# Tuning a nanobody against a Bacillus 8-oxo-dGTP diphosphatase

The target was 8-oxo-dGTP diphosphatase from Bacillus: MIVLSDLAGNKVELSFGRQAETNQIRHVLCITEYSGYWLCTNHKTRGIEFPGGKLEEGEKPEEAAKREIFEETGGEVGELTFIGQYKVISENEEFVKGVFYAVVKEIVSKNDYMETRGPVLVKHDILFEKLDESFSFIMKDGVVKKIIEYIKSEREANPFCS

The starting nanobody, numbered sequentially along its chain: QVKLQESGGGLVQPGESLTLSCAVSVRLSDMNVVGWYRQAPGKQREMVASITKDGDTDYLDSVKGRFTVSRDNTKNTVKLQMNSLKPEDTAIYYCNAERYKGHLESEYWGQGTQVTVSS

Computed backbone of the complex, before any changes:
Amino acid sequence: MIVLSDLAGNKVELSFGRQAETNQIRHVLCITEYSGYWLCTNHKTRGIEFPGGKLEEGEKPEEAAKREIFEETGGEVGELTFIGQYKVISENEEFVKGVFYAVVKEIVSKNDYMETRGPVLVKHDILFEKLDESFSFIMKDGVVKKIIEYIKSEREANPFCS
Amino acid sequence: QVKLQESGGGLVQPGESLTLSCAVSVRLSDMNVVGWYRQAPGKQREMVASITKDGDTDYLDSVKGRFTVSRDNTKNTVKLQMNSLKPEDTAIYYCNAERYKGHLESEYWGQGTQVTVSS
Repeated sequence: MIVLSDLAGNKVELSFGRQAETNQIRHVLCITEYSGYWLCTNHKTRGIEFPGGKLEEGEKPEEAAKREIFEETGGEVGELTFIGQYKVISENEEFVKGVFYAVVKEIVSKNDYMETRGPVLVKHDILFEKLDESFSFIMKDGVVKKIIEYIKSEREANPFCS
Repeated sequence: QVKLQESGGGLVQPGESLTLSCAVSVRLSDMNVVGWYRQAPGKQREMVASITKDGDTDYLDSVKGRFTVSRDNTKNTVKLQMNSLKPEDTAIYYCNAERYKGHLESEYWGQGTQVTVSS
């Protein structure tokens, strides 16, 4: 378990692999790749970020991950891996976000991307110090950075996941 | 806890107007997006109108030019002015608010108020 704070001062408890709180997942965050790039979406109010969103009633986290990626980017998922979860804790609320790593095989052009302006391809070597105002707060704190570091470490240790 | 309470619904004739009001129990200025949804019998809930913290609005195509959403941060109220009402506007109308705080995303719903436009 890694304990850190987001940019809004919420406490974050990040754990890799399935844990007891995995059954409490209400939202997903999808670290998504397409053709050697990070596949992001341009959220209409938050800016550029990885795809994600709230689970629908009766929906499993894996189903939500695929649905949100398609809705927000047009991406058709070819590979989906559960990475872990993080609990977000504030004074009055807490909830759990599930984290997936996804590889998209094709992007379909759509007329409507729901709450986003559609797909954005981001270079794999992007650095936090180069993120400008077009990027969401979520991309700029230590939470996403830790998750990406874990994913890159796992890909180097297991070449079949690249 | 955050409470949203709608008022102003009722029975009206086609072509008439109604104003829906939503009282918010916390500072409305803390909400990133507020607005109105509706659900007619046998149909899915749909977004009718929304307004962001910066005042940007969005409307369902079928209500554009007839409905106006507004927010009053000093009174902690959200309003929906509904003009030129039609029978197809008959539905339960729900107030909705969203708050973003870093990785925390919160959504709040009212109990709904009935609007009936006689056919």

All structures and binding effects described here were computed, not measured in a laboratory.

Round 1. Three substitutions were made in the binder's CDR3 loop: glycine 102 to aspartate, leucine 104 to isoleucine and tyrosine 108 to leucine. Together they were predicted to be detrimental to binding. Gly102 had grazed the target's Asp6, Ala8, Asn10 and Ile138, Leu104 had rested against Val88, Glu93 and Phe95, and Tyr108 had hydrogen-bonded to Glu93. The variant could not be placed reliably on the target. A new negative charge near Asp6 or the loss of the tyrosine hydroxyl may have hurt, but neither was tested alone.

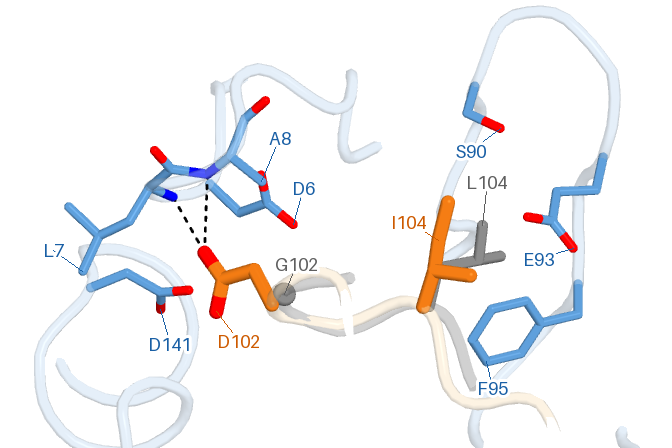
Glycine 102 to aspartate and leucine 104 to isoleucine, with old side chains in gray, new ones in orange and target residues, including Asp6, Glu93 and Phe95, in blue. Only one of the repeated predictions is pictured each time, with dashes for its possible hydrogen bonds; the text follows the consensus of the predictions, so the two can differ.

Round 2. With tyrosine 100 to histidine, in CDR3, the predicted affinity held steady. The tyrosine had lain against the target's Arg46, which the smaller ring only brushed. Elsewhere, the binder's Leu104 gained contact with the target's Ser90, and its Glu105 with His27, perhaps making up the difference. The starting design remained the running best.

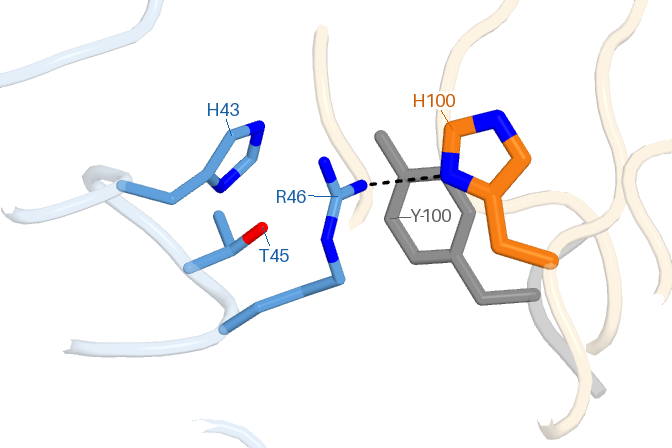
Tyrosine 100 to histidine, beside the target's His43, Thr45 and Arg46.

Round 3. Histidine 103 to arginine, leucine 104 to isoleucine and glutamate 105 to glycine, all in CDR3, rendered the binder less potent in the prediction. His103 had nestled among the target's Asp6, Tyr86, Val88, Ile138 and Val143, hydrogen-bonding to Tyr86 and Asp141. Glu105 had formed salt bridges with the target's Arg46 and Lys97. No dependable pose emerged. A long arginine may fit poorly where a compact ring sat, and glycine cannot form a salt bridge, though the effects could not be separated.

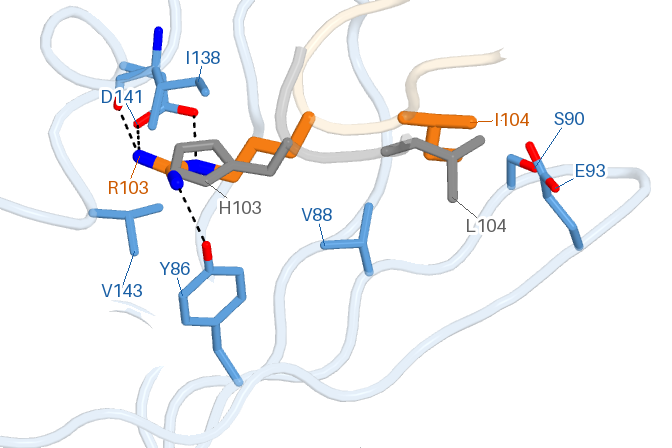
Histidine 103 to arginine and leucine 104 to isoleucine, with the target's Tyr86, Val88, Ile138 and Asp141.

Round 4. After histidine 103 to proline, serine 106 to threonine and tyrosine 108 to arginine, computed affinity stood below that of the running best. The variant's position on the target was uncertain. His103 had used its backbone as well as its ring, hydrogen-bonding to the target's Asp6 and Lys97, and proline has neither that ring nor a backbone NH. Ser106 and Tyr108 had both hydrogen-bonded to the target's Glu93, so any of the three could have mattered.

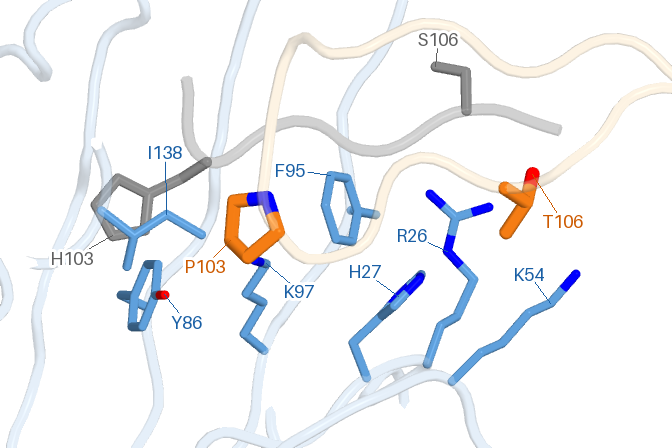
Histidine 103 to proline and serine 106 to threonine, laid onto the earlier design's pose, with the target's Tyr86, Phe95, Lys97 and Ile138.

Round 5. For leucine 104 to methionine, the modelled affinity was higher than that of the running best. Methionine kept leucine's contacts with the target's Val88, Glu93 and Phe95 and also reached Ile89. Its longer, unbranched side chain probably adapted better to this largely hydrophobic surface. The variant became the running best.

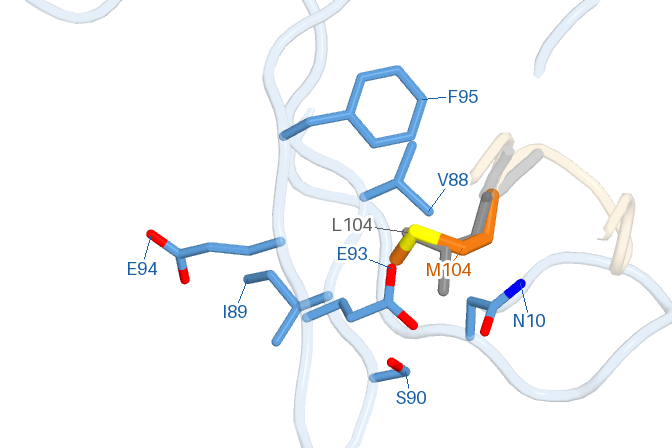
Leucine 104 to methionine, among the target's Val88, Ile89, Glu93 and Phe95.

Round 6. The variant carrying glutamate 98 to leucine, in CDR3, was predicted to associate with the target about as readily as the running best. Glu98 had sat near the target's Glu115, a pairing of like charges. Leucine removed that pairing but made no lasting contact of its own. Relieving the repulsion was apparently not enough, and the substitution was not kept.

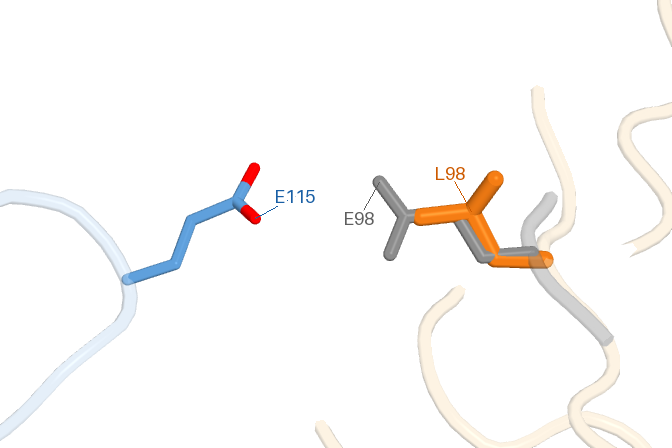
Glutamate 98 to leucine, near the target's Glu115.

Round 7. Valine 33 to isoleucine in CDR1, aspartate 58 to glycine in CDR2 and glutamate 98 to lysine in CDR3 were jointly predicted to be beneficial. Val33 had only skimmed the target's Thr45, whereas the larger isoleucine pressed against Thr45 and Glu115. Lys98 replaced the repulsion from Glu115 with a salt bridge. Gly58 lightly touched the target's Lys44, Asp112 and Met114, where the aspartate had held no stable contact. Nearby, the binder's Asn32 met the target's Thr45 and its Asp56 paired with Arg117, although Met104 let go of Ile89. Closer packing and better charge matching are plausible causes, but no single substitution could be credited. All three entered the running best.

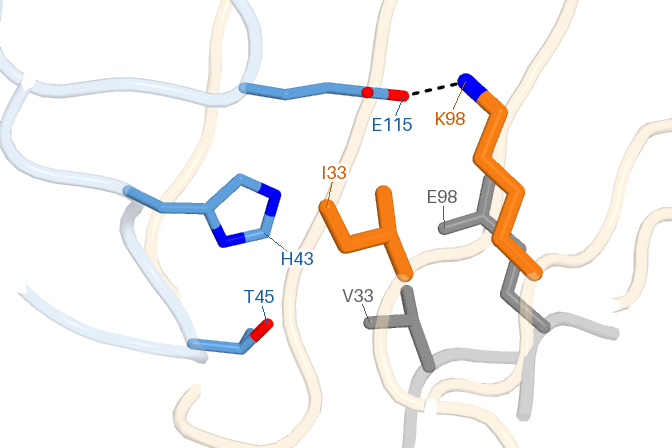
Valine 33 to isoleucine and glutamate 98 to lysine, with the target's His43, Thr45 and Glu115.

Round 8. With isoleucine 33 to leucine, threonine 57 to arginine in CDR2 and tyrosine 100 to histidine, the predicted affinity declined. Leu33 lost isoleucine's hold on the target's Thr45 and Glu115, and Arg57 lost a backbone hydrogen bond to Lys44. His100 stayed against the target's Arg46 and traded contact with His43 for a hydrogen bond to Thr45. Since histidine had been tolerated in round 2, the other two substitutions were likelier culprits, though the surrounding design had changed since then.

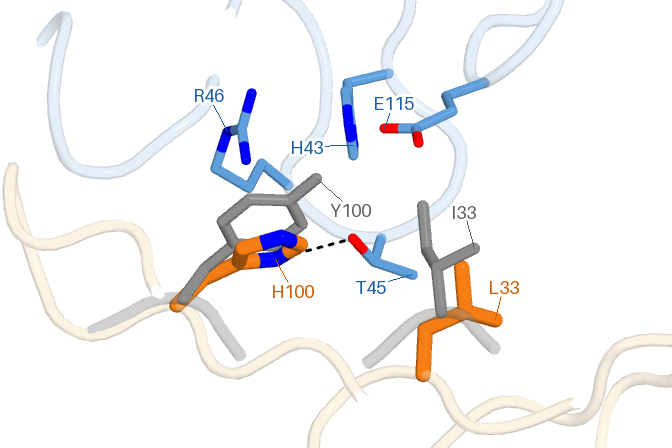
Tyrosine 100 to histidine and isoleucine 33 to leucine, with the target's His43, Thr45, Arg46 and Glu115.

Round 9. Tyrosine 100 to arginine, on its own, made the binder less potent in the model. Tyr100 had leaned on the target's His43 and Arg46. Arginine touched Arg46 and Ile138 and formed a salt bridge with Glu49, but it also brought a positive charge close to the target's Arg46 and Lys97. That repulsion, along with the loss of the aromatic ring, probably outweighed the new bridge.

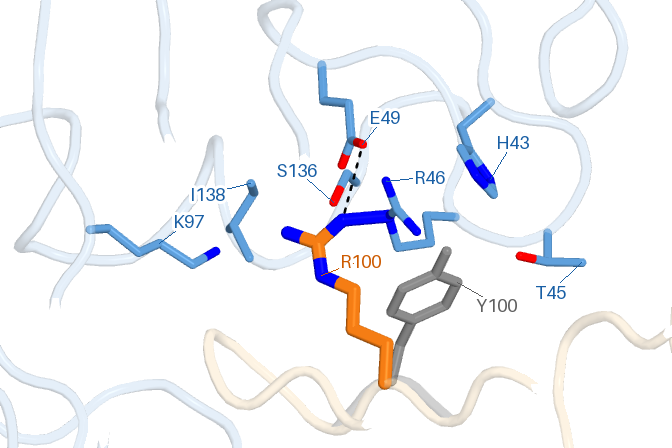
Tyrosine 100 to arginine, with the target's Arg46, Glu49, Lys97 and Ile138.

Round 10. Predicted affinity after isoleucine 33 to arginine fell short of the running best. Arginine still touched the target's Glu115, but it left Thr45 and came near the like-charged Lys44. The binder's Thr52 also lost contact with Thr45, and its Lys98 no longer lay snugly against Glu115. A compact, uncharged side chain seemed to suit this spot better than a long, positive one.

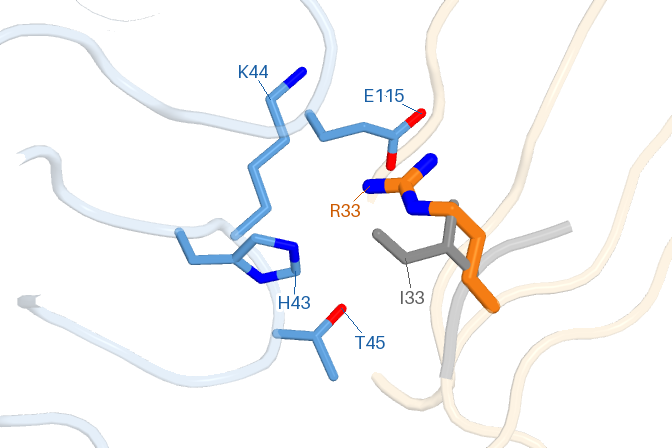
Isoleucine 33 to arginine, with the target's Lys44, Thr45 and Glu115.

Round 11. For serine 50 to glycine, in CDR2, the computed affinity appeared unchanged. Serine had made only glancing contact with the target's Met114 and Glu115, and glycine made none that persisted. The side chain seemed to contribute little, and the running best kept it.

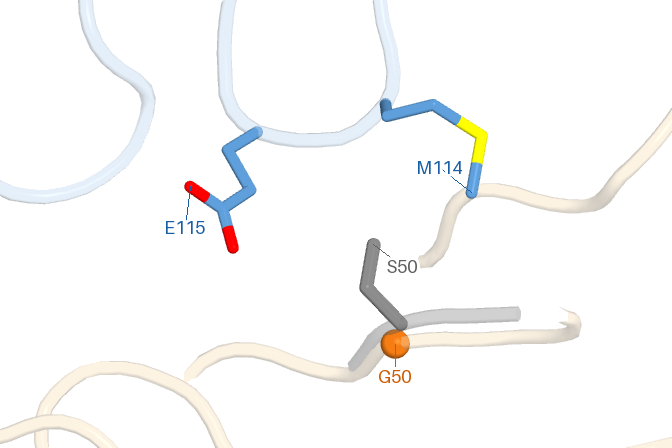
Serine 50 to glycine, near the target's Met114 and Glu115.

Round 12. A variant combining tyrosine 59 to phenylalanine in CDR2 with lysine 98 to tyrosine and glutamate 105 to arginine was predicted to associate far less readily than the running best. It yielded no trustworthy pose. Lys98 and Glu105 had formed salt bridges with the target's Glu115 and Lys97, respectively. Tyrosine removed the first charge and arginine reversed the second, which together could explain the drop. Tyr59 had bonded to the target's Asp112 through its backbone, something phenylalanine could in principle also do.

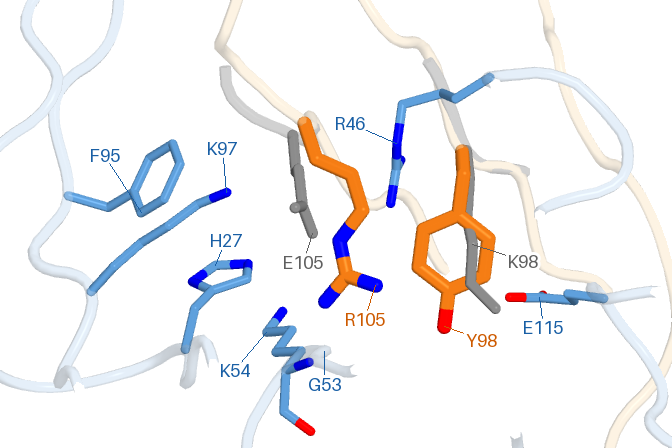
Glutamate 105 to arginine and lysine 98 to tyrosine, laid onto the earlier design's pose, with the target's Arg46, Lys97 and Glu115.

Round 13. Lysine 101 to valine, glycine 102 to arginine and serine 106 to asparagine, all in CDR3, were detrimental to predicted binding. Val101 lost lysine's contact with the target's Ala8 and its backbone hydrogen bond to Asn10. Arg102 merely brushed Ala8, and Asn106 did not keep serine's hydrogen bond to Glu93. The binder's His103 gained contact with the target's Phe137 but lost its hydrogen bonds to Asp6 and Tyr86. The loop seemed to have shifted, perhaps because it needed glycine's flexibility, although that was not tested alone.

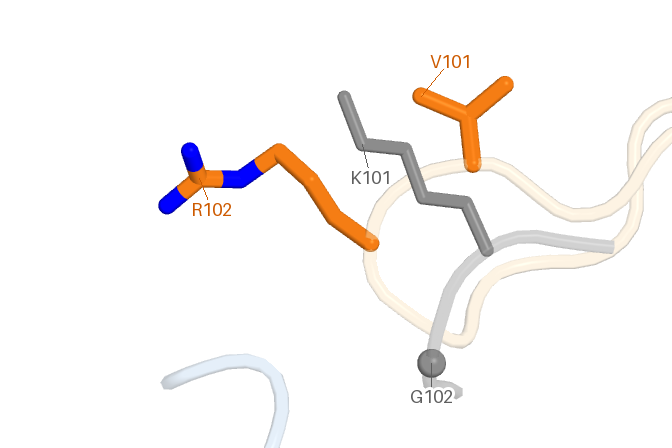
Glycine 102 to arginine and lysine 101 to valine, with the old binder laid onto the new pose and no target residue close enough to be drawn.

Round 14. With tyrosine 100 to glutamine, the modelled affinity dropped sharply. Glutamine stayed against the target's Arg46 and even hydrogen-bonded to it, but lost contact with His43. These modest changes do not explain so large a fall. Still, histidine had been tolerated here while arginine and glutamine were not, suggesting that a flat aromatic ring mattered more than an added polar bond.

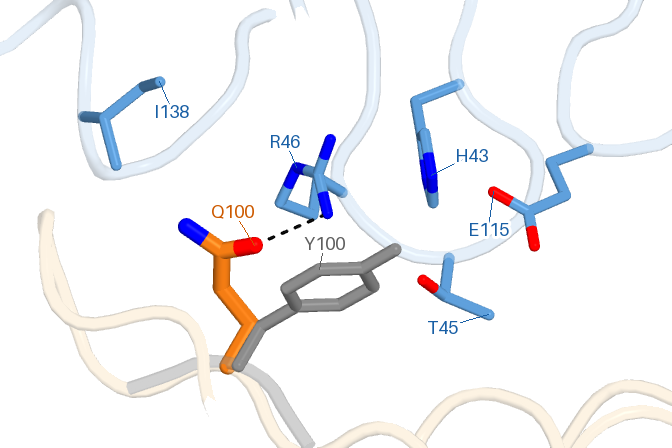
Tyrosine 100 to glutamine, with the target's His43, Thr45 and Arg46.

Round 15. Asparagine 32 to aspartate, in CDR1, rendered the binder more potent in the prediction. Both side chains rested against the target's Thr45, so the contacts do not account for the gain. One possibility is a longer-range attraction to the positive Lys44 and Arg46 on either side of that threonine. This variant became the running best.

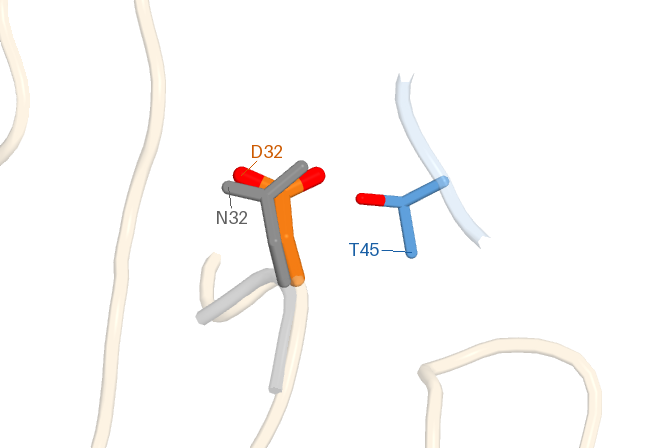
Asparagine 32 to aspartate, beside the target's Thr45.

Round 16. After lysine 53 to serine in CDR2, tyrosine 100 to threonine and glutamate 105 to glutamine, expected affinity stood below that of the running best. Ser53 grazed the target's Thr45, where lysine had made no regular contact. Thr100, like glutamine before it, hydrogen-bonded to Arg46 but lost His43. Gln105 reduced the salt bridge with the target's Lys97 to a hydrogen bond and left Phe95. The binder's Asp56 also lost its bridge to the target's Lys44. Losing both the ring and the charge probably contributed, in unknown shares.

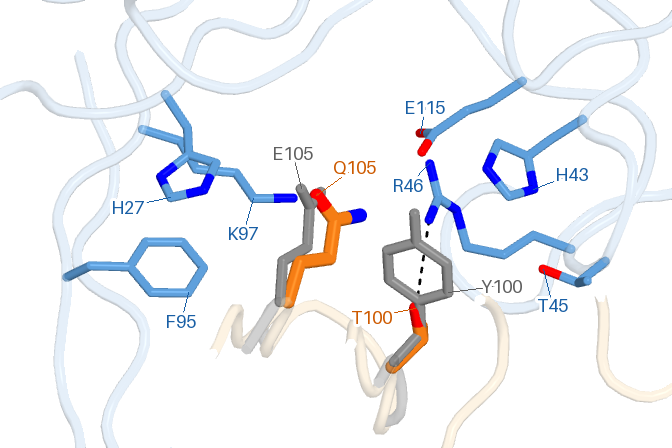
Glutamate 105 to glutamine and tyrosine 100 to threonine, with the target's His43, Arg46, Phe95 and Lys97.

Round 17. For glutamate 107 to aspartate, in CDR3, the predicted affinity matched that of the running best. The shorter acid preserved the salt bridge with the target's Lys54, so side-chain length seemed to matter little here. Glu107 was retained.

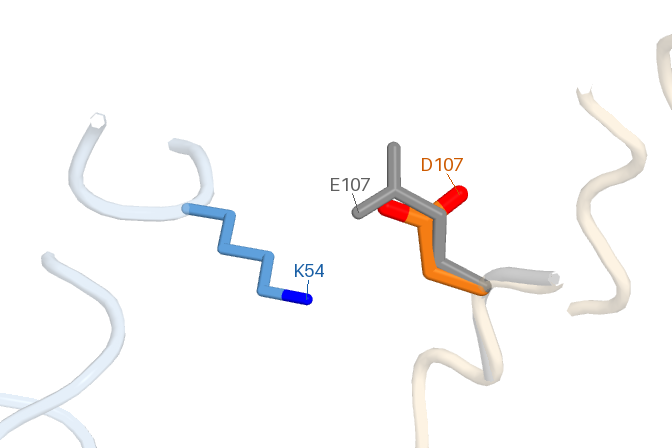
Glutamate 107 to aspartate, with the target's Lys54.

Round 18. The variant with threonine 57 to aspartate was modelled to associate about as readily as the running best. Thr57 had made a backbone hydrogen bond to the target's Lys44, whereas aspartate only grazed that residue. Attraction between the opposite charges may have offset the lost bond. The substitution was not carried forward.

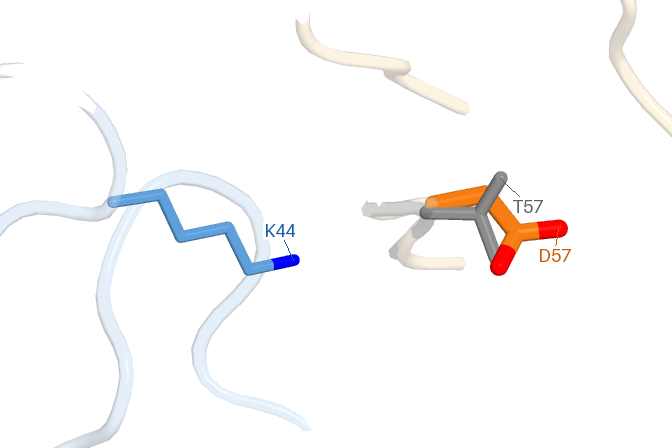
Threonine 57 to aspartate, beside the target's Lys44.

The best design overall came from round 15. It carried asparagine 32 to aspartate, valine 33 to isoleucine, aspartate 58 to glycine, glutamate 98 to lysine and leucine 104 to methionine. Its predicted binding was far better than that of the starting design, and its interface was modelled with moderate confidence.

The final sequence: QVKLQESGGGLVQPGESLTLSCAVSVRLSDMDIVGWYRQAPGKQREMVASITKDGDTGYLDSVKGRFTVSRDNTKNTVKLQMNSLKPEDTAIYYCNAKRYKGHMESEYWGQGTQVTVSS

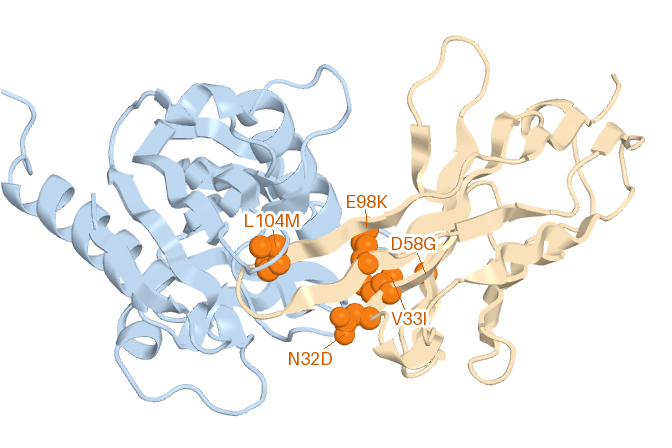
The whole final complex, with the target in pale blue, the binder in pale orange and the side chains that differ from the start as orange spheres.

For this target, the predictions favor a CDR3 that combines close packing with matched charges. The binder's His103 sat among the target's Tyr86, Val88, Ile138 and Val143 and hydrogen-bonded to Asp6, Tyr86 and Asp141, though it was only ever replaced alongside other residues. Position 104 favored a flexible, hydrophobic methionine against Val88 and Phe95, and position 100 an aromatic ring beside Arg46. The favored design also placed a positive residue at 98 opposite the target's Glu115, an acid at 105 opposite Lys97 and either acid at 107 opposite Lys54.

Around the target's Lys44, Thr45 and Glu115, the predictions favor aspartate at binder position 32 and isoleucine at 33. The binder's Asp56 supported this patch by pairing with the target's Lys44 and Arg117, as did its framework residues Met47, against Met114 and Glu115, and Lys64, paired with Asp112. Glycine at 50 and aspartate at 57 were tolerated. The predictions argue against arginine at 33 or 100, where the target already carries positive charge, against giving up the ring at 100, and against combined changes that disturb the binder's Gly102, His103 or Glu105.